# Designing a minibinder against a Bacteroides leucine-rich repeat protein

The target is a leucine-rich repeat domain-containing protein from Bacteroides, possibly just one domain of it.

Target sequence: MIGCKYVTCTSLKKVILPQSVETIGDMAFYQCISLEQIELPRNLKKLGDKTFKDCVKLQGITFPEGLVEIPHGCISGCHRINKIVIPKSVIKIGSFNDRYINSTLPNGEYIQKAPAIADFYFKSSTPPSFHRDCYMMNYGGKVHIPKGSITVYYNVIGDKVEYIEE

Starting minibinder sequence: MAKYTFDVYPNEEDPDPIDVVGYDEDGNEVLRAEMARDAYGSLPEQMGSLLANVYIPDEEEELSASPIRPRPR

Folding the sequences together gives this model.
């Protein structure tokens, strides 16, 4: 990948970062194919692009309150994640998953667009801005939004998803 | 220049994972990890790459508390 040596952290199964960490750089956990769990620092303000791309064993991620943006490709290829909570502080969302992403993993395994069934839970009554290539329908799940917010979310996300007001 | 050291502990009951604790040059803990045992020979490469991407600060944002040359715009 760009930037670092061509070595990815393929053997990492679990990681705990100090809670004082406020920034995680681009591709920090790119293709961490053994990573099953991560606890993001509670003071995190910024994630880089593709931070968890191709973390194929990652079972979930909790985005902390205070995070402003979920950037491009942040959880692309994380096909075991079935629930994504968007905290109120997030005002901008990049592309979560490309419909036609194909990747060869460091262990030689090839992945194609895999079905991912994930429900999204938006905590804010005001929707974030979405990158135009953010395809919410590709996740196959339901979009959970605060009561009274369906009109504003419909205008931003559209009619190809099922909304649950709660 | 950041230089990290790592303490490695064998898991007493499970031969596959090793426990890793990383430290910066000042002795501050910068991560805890569980890794597959086969990573022992490549630990500096794998952990070094990870830490470089995690701990790349935005110097302009951090310097706003003690700025020398804040970024314009």

All structures and binding outcomes here are computed predictions rather than measurements.

## 1. Asp38Asn

Binder Asp38, in the helix, only grazes target Ser11. What happens when Asp38Asn removes its charge?

Result: Predicted affinity is about the same, and the starting design remains the parent, the design to beat. Asn38 makes no lasting target contact, and binder Val54 stops packing against target Phe29. This peripheral charge seems to matter little.

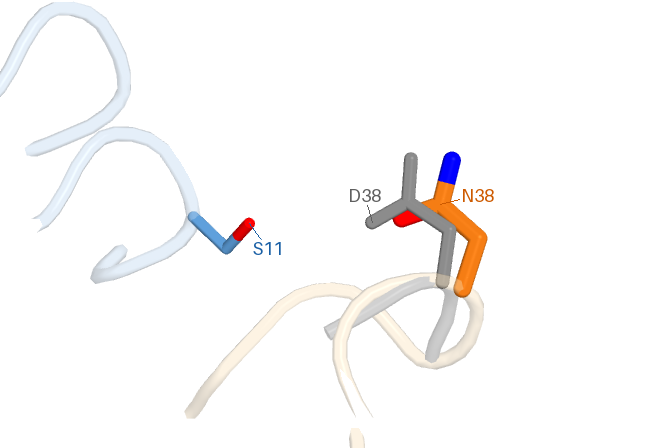
Asp38Asn beside target Ser11, with the old side chain gray, the new one orange and the target blue. Dashes in these pictures mark polar contacts in a single prediction; some don't hold up in repeat predictions, and the text doesn't count them.

## 2. Leu31Tyr

Binder Leu31, on strand 3, lightly touches target Ile16, Leu17 and Pro18. How does the aromatic ring of Leu31Tyr fare here?

Result: The mutant scores far below the parent and is dropped. No reliable bound arrangement emerges, so contacts cannot explain the loss. The larger, more polar tyrosine may fit poorly where leucine sat.

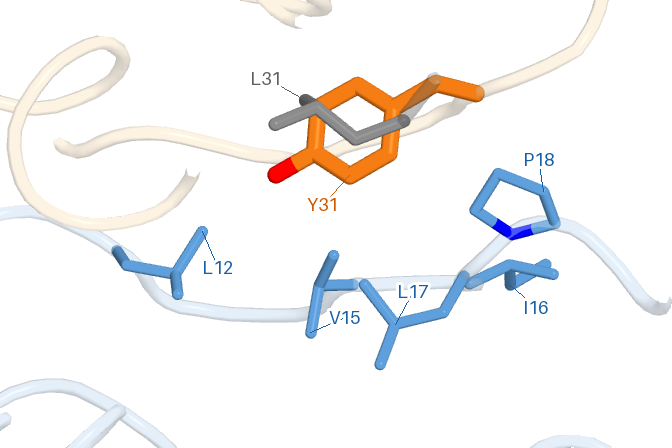
Leu31Tyr with target Ile16, Leu17 and Pro18 among its neighbours.

## 3. Met35Ile/Ala39Gly/Glu45Pro

Binder Met35, on strand 3, rests against target Cys9, Ser11 and Leu12. In the binder's helix, Ala39 brushes target Ser11 and Glu45 brushes target Val7. What does Met35Ile/Ala39Gly/Glu45Pro do?

Result: Predicted affinity is far lower, and the parent stays. The complex cannot be modelled with confidence. Glycine and proline tend to destabilize helices, and isoleucine reshapes a packing side chain, so any of the edits could contribute.

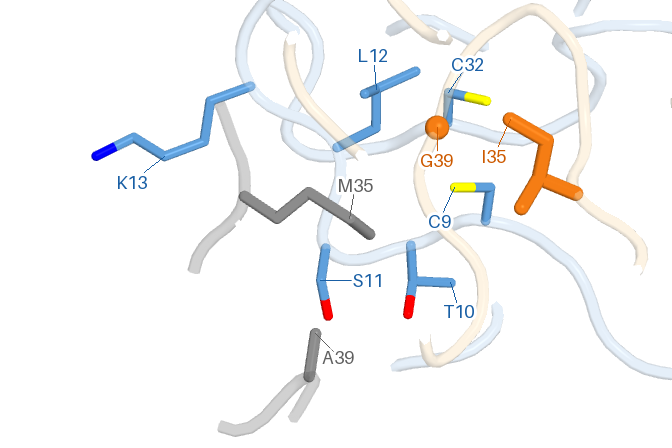
Met35Ile and Ala39Gly laid onto the parent's pose, near target Cys9, Ser11 and Leu12.

## 4. Ala33Met

Binder Ala33, on strand 3, just reaches target Leu12, Lys14 and Val15. What follows when Ala33Met lengthens it?

Result: This mutant is expected to be a much weaker binder and is set aside. Its placement on the target is uncertain. Alanine may occupy a space too tight for a long side chain.

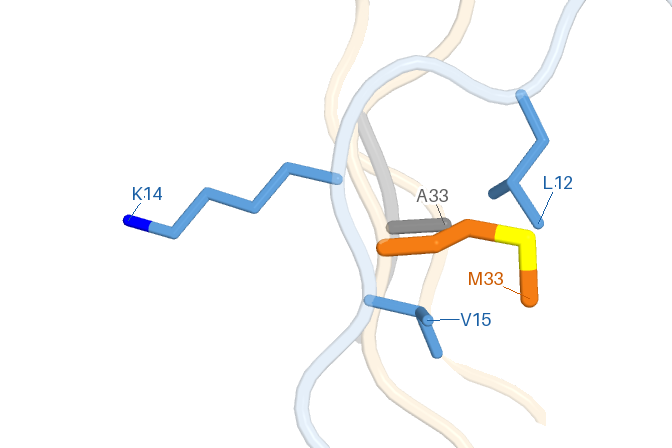
Ala33Met with target Leu12, Lys14 and Val15.

## 5. Ile56Gly

Binder Ile56, in the loop after the helix, grazes target Thr23. What is the effect of removing its side chain with Ile56Gly?

Result: The mutant scores above the parent and replaces it. Gly56 has no lasting target contact, but binder Leu50 now packs against target Leu12, and binder Val54 gains a backbone hydrogen bond with target Gly25. Glycine's flexibility may let the end of the helix settle onto the target.

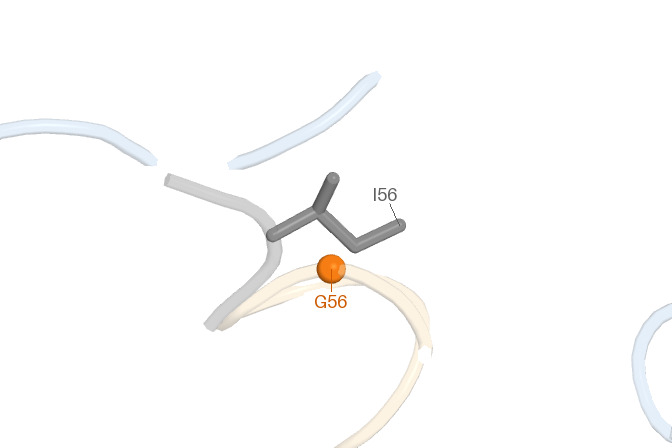
Ile56Gly, with no target residue near enough to draw.

## 6. Met35Gly/Ala36Asn

On strand 3, binder Met35 lies against target Cys9, Ser11 and Leu12, while binder Ala36 meets target Ser11 through packing and a backbone hydrogen bond. Where does Met35Gly/Ala36Asn rank?

Result: It scores below the parent, which is retained. Asn36 keeps the backbone bond without the packing, and Gly35 only skims the target. Binder Leu50 loses target Cys9 and Leu12, and binder Val54 loses its bond to target Gly25. New packing by binder Met47 against target Leu12 and binder Val54 against target Val21 apparently cannot compensate. Losing methionine's nonpolar bulk is a plausible cause, though neither edit is tested alone.

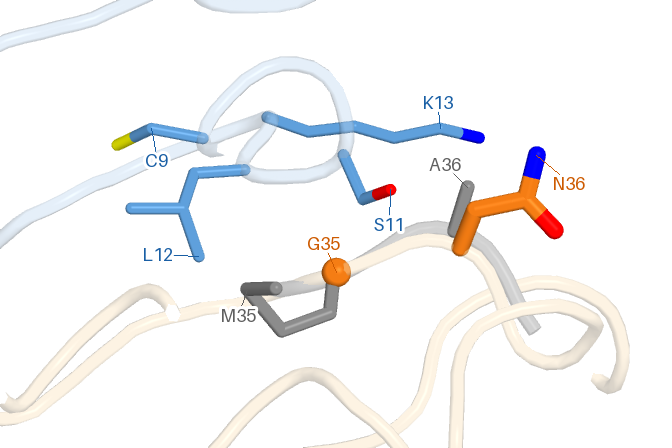
Met35Gly/Ala36Asn with target Cys9, Ser11, Leu12 and Lys13.

## 7. Glu45Gln

Binder Glu45 makes glancing contact from the helix with target Val7. Does neutralizing it with Glu45Gln matter?

Result: The mutant scores about level with the parent and is not kept. Gln45 touches target Val7 just as lightly, suggesting that the charge contributes little.

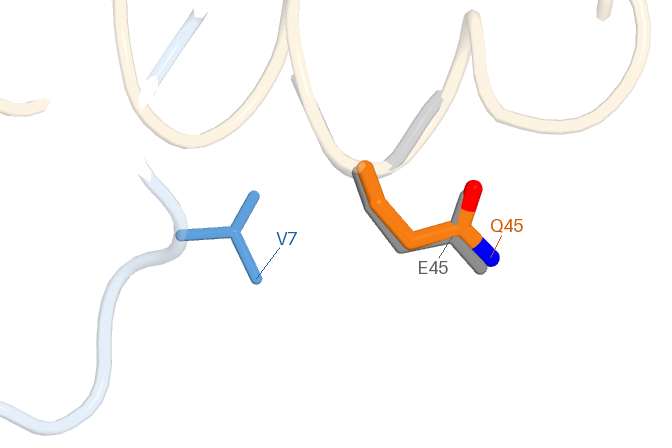
Glu45Gln beside target Val7.

## 8. Arg32Val/Ala33Glu/Val54His

Binder Arg32 pairs its backbone with target Ile16, and binder Ala33 skims target Leu12, Lys14 and Val15. At the helix's end, binder Val54 nestles against target Leu17, Ile24 and Phe29 and bonds to the backbone of target Gly25. What comes of Arg32Val/Ala33Glu/Val54His?

Result: Predicted affinity is much lower, so the parent stands. No dependable complex is predicted. Polar histidine may suit the nonpolar patch poorly, and glutamate, like methionine, may be too large at binder position 33, but these effects cannot be separated.

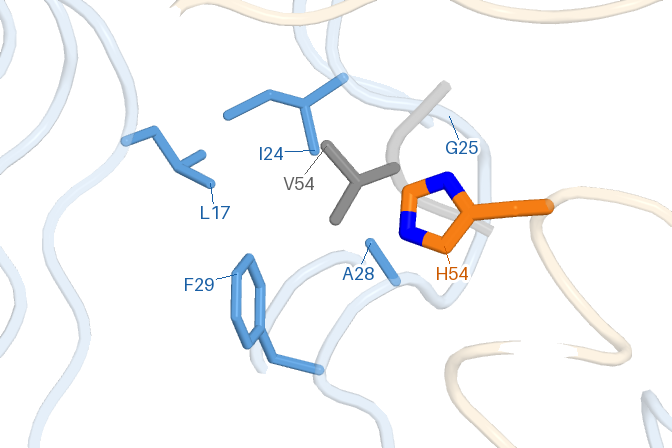
Val54His laid onto the parent's pose, near target Leu17, Ile24 and Phe29.

## 9. Pro17Tyr

Binder Pro17, on strand 2, has no consistent contact with the target. What does Pro17Tyr change?

Result: The mutant is expected to be a stronger binder and becomes the parent. Tyr17 packs against target Lys13, although binder Met35 loses target Leu12 and binder Leu50 loses target Cys9 and Leu12. An aromatic ring can lie along lysine's long side chain, which may explain the gain. Removing proline could also help the strand.

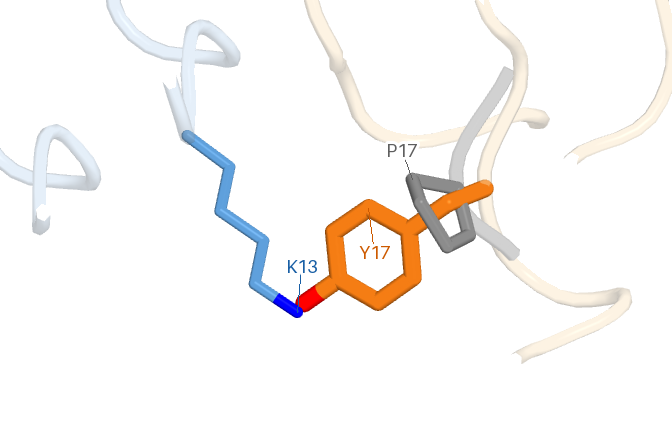
Pro17Tyr beside target Lys13.

## 10. Glu34Asp

Binder Glu34, on strand 3, forms backbone hydrogen bonds with target Lys13 and Lys14 and leans on the latter. How does Glu34Asp, shorter but equally charged, compare?

Result: Predicted affinity is lower, and the parent keeps glutamate. Asp34 makes the same contacts, so they leave the loss unexplained.

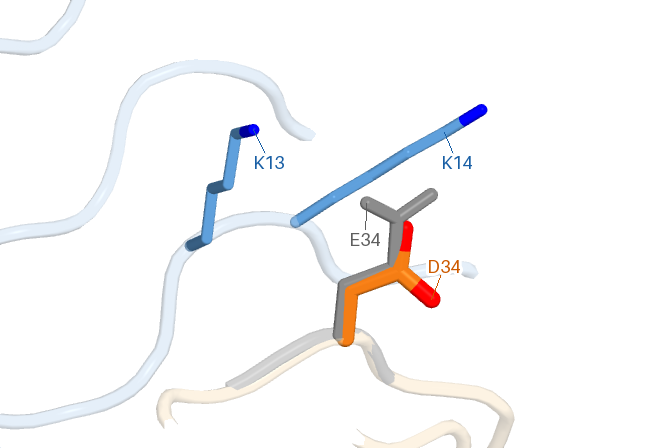
Glu34Asp with target Lys13 and Lys14.

## 11. Leu31Ser/Ala39Ser

Binder Leu31 skims target Ile16, Leu17 and Pro18, and binder Ala39 grazes target Ser11. What if Leu31Ser/Ala39Ser makes both polar?

Result: The mutant scores far below the parent and is discarded, with no trustworthy bound structure. Together with Leu31Tyr, this hints that leucine supports the binder's fold or fit, although Ala39Ser may share the blame.

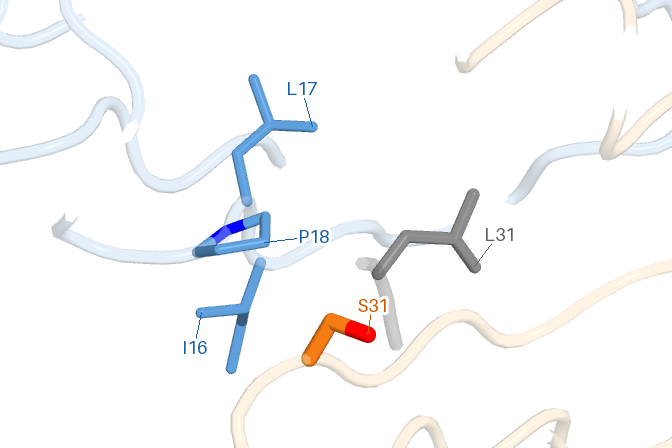
Leu31Ser with target Ile16, Leu17 and Pro18.

## 12. Arg32Glu/Leu50Val

Binder Arg32 shares a backbone hydrogen bond with target Ile16, and binder Leu50, in the helix, presses against target Phe29. How does Arg32Glu/Leu50Val score?

Result: Predicted affinity is essentially unchanged, and the parent stays. Glu32 keeps the backbone bond, which needs no particular side-chain charge. Val50 packs against target Cys9 and Phe29.

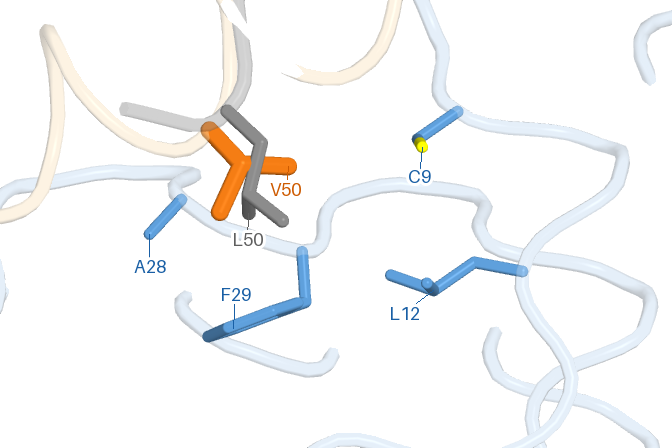
Leu50Val from the double mutant, with target Cys9, Leu12, Ala28 and Phe29.

## 13. Leu50Val

The parent's Leu50 still rests on target Phe29. What does Leu50Val do alone?

Result: It scores about the same as the parent and is not adopted. Val50 again meets target Cys9 and Phe29, so this patch seems to accept either nonpolar residue. The comparison also suggests that Arg32Glu has little effect.

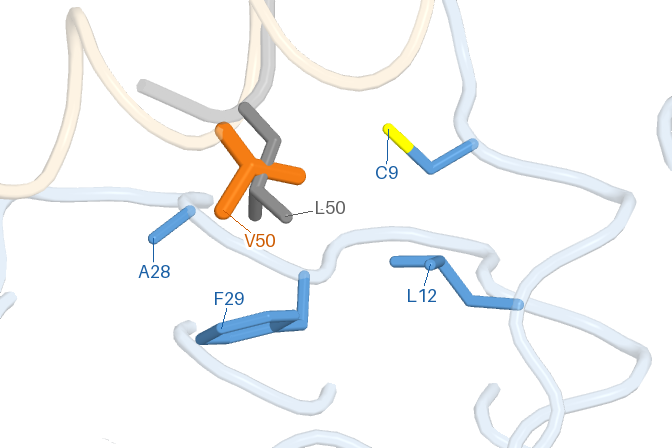
Leu50Val with target Cys9, Leu12, Ala28 and Phe29.

## 14. Met47Leu/Leu63Ala

Binder Met47, in the helix, lightly touches target Cys9 and Leu12, while binder Leu63, on strand 4, has no lasting target contact. What should we expect from Met47Leu/Leu63Ala?

Result: Predicted affinity is higher, and both edits pass into the parent. Leu47 and Ala63 engage the target no more than their predecessors, but binder Met35 regains target Leu12 and binder Leu50 regains target Cys9. The benefit may come indirectly through repacking, from either edit or both.

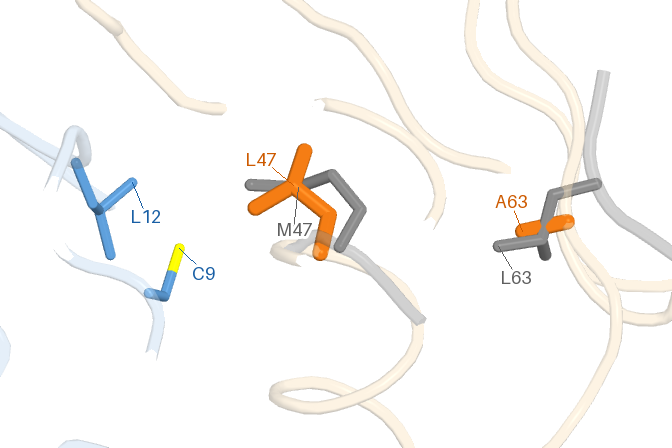
Met47Leu/Leu63Ala with target Cys9 and Leu12.

## 15. Leu50Val/Asp58Leu/Glu61Val

Binder Leu50 now sits against target Cys9 and Phe29. The binder's loop residue Asp58 and strand 4 residue Glu61 lack consistent target contacts. How does Leu50Val/Asp58Leu/Glu61Val fare?

Result: The mutant scores above the parent and takes its place. Val50 keeps both contacts, Leu58 grazes target Lys5, and Val61 packs against target Gly3 and forms a backbone hydrogen bond with it. Binder Ser49 and Asn53 gain hydrogen bonds to the backbones of target Cys4 and Lys5, respectively, and binder Ala52 packs against that lysine.

Valine favors strands and may help strand 4 pair with the target's first residues. Since Leu50Val alone is neutral in an earlier parent, the other edits are likelier contributors, though neither is isolated.

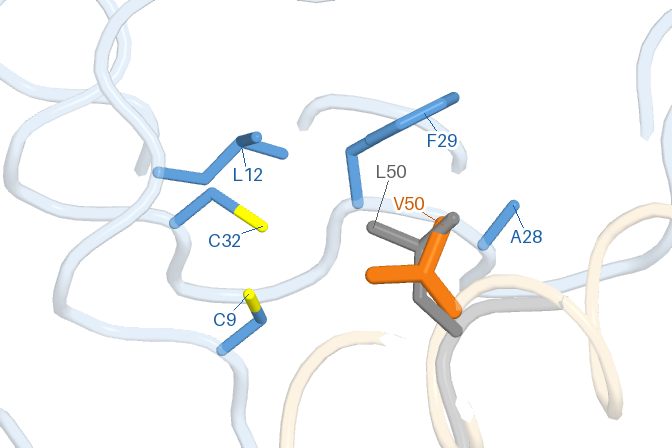
Leu50Val from the triple mutant, with target Cys9, Leu12, Ala28, Phe29 and Cys32.

## 16. Tyr55Gly

Binder Tyr55, in the loop after the helix, lies against target Val21. What happens when Tyr55Gly puts another glycine in this loop?

Result: The mutant is expected to be a weaker binder, and the parent is kept. Gly55 loses steady contact with the target, and binder Ala52 and Asn53 let go of target Lys5. Binder Glu34 gains packing and a salt bridge with target Lys13, apparently too little to compensate. The ring probably helps anchor this end of the helix.

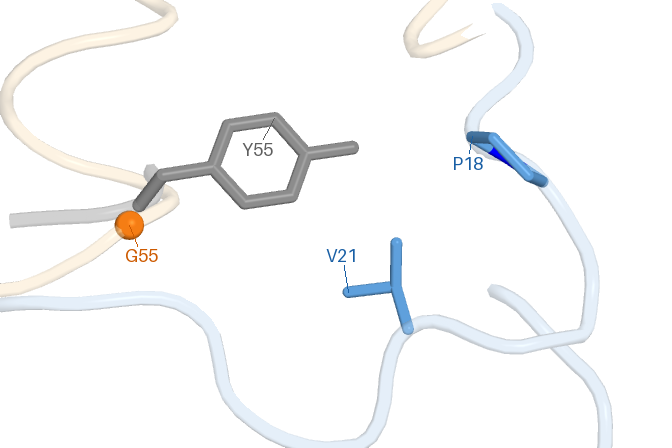
Tyr55Gly with target Pro18 and Val21.

## What does this target want from a binder?

The best design is mutant 15, which carries Pro17Tyr/Met47Leu/Leu50Val/Ile56Gly/Asp58Leu/Glu61Val/Leu63Ala. Its predicted affinity is far higher than the starting design's, and its interface is modelled with confidence.

Final sequence: MAKYTFDVYPNEEDPDYIDVVGYDEDGNEVLRAEMARDAYGSLPEQLGSVLANVYGPLEEVEASASPIRPRPR

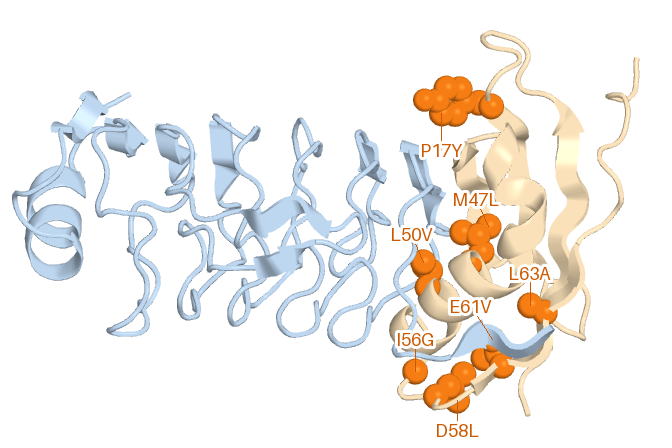
The final complex, with the target pale blue, the binder pale orange and side chains that differ from the start as orange spheres.

The predictions favor backbone pairing along two stretches. Binder positions 32, 34 and 36 bond to target Ile16, Lys14, Lys13 and Ser11, while binder Glu59, Val61 and Ala63 bond to target Lys5, Gly3 and Met1. Binder Glu59 also forms a salt bridge with target Lys5.

They also favor nonpolar side chains at binder positions 35, 50 and 54, covering target Cys9, Leu12, Leu17, Ile24 and Phe29. The binder's polar Gln46, Ser49 and Asn53 bond to the target backbone alongside. Tyrosines suit binder positions 17 and 55, against target Lys13 and Val21, and the binder does better with glycine than isoleucine at 56 and with glutamate than aspartate at 34.

Charge at binder positions 32, 38 and 45 appears to matter little. The predictions argue against replacing binder Leu31, enlarging Ala33 or removing Tyr55's ring. Less certainly, since the edits come in combination, they disfavor stripping binder Met35, making position 54 polar, or putting glycine or proline inside the helix.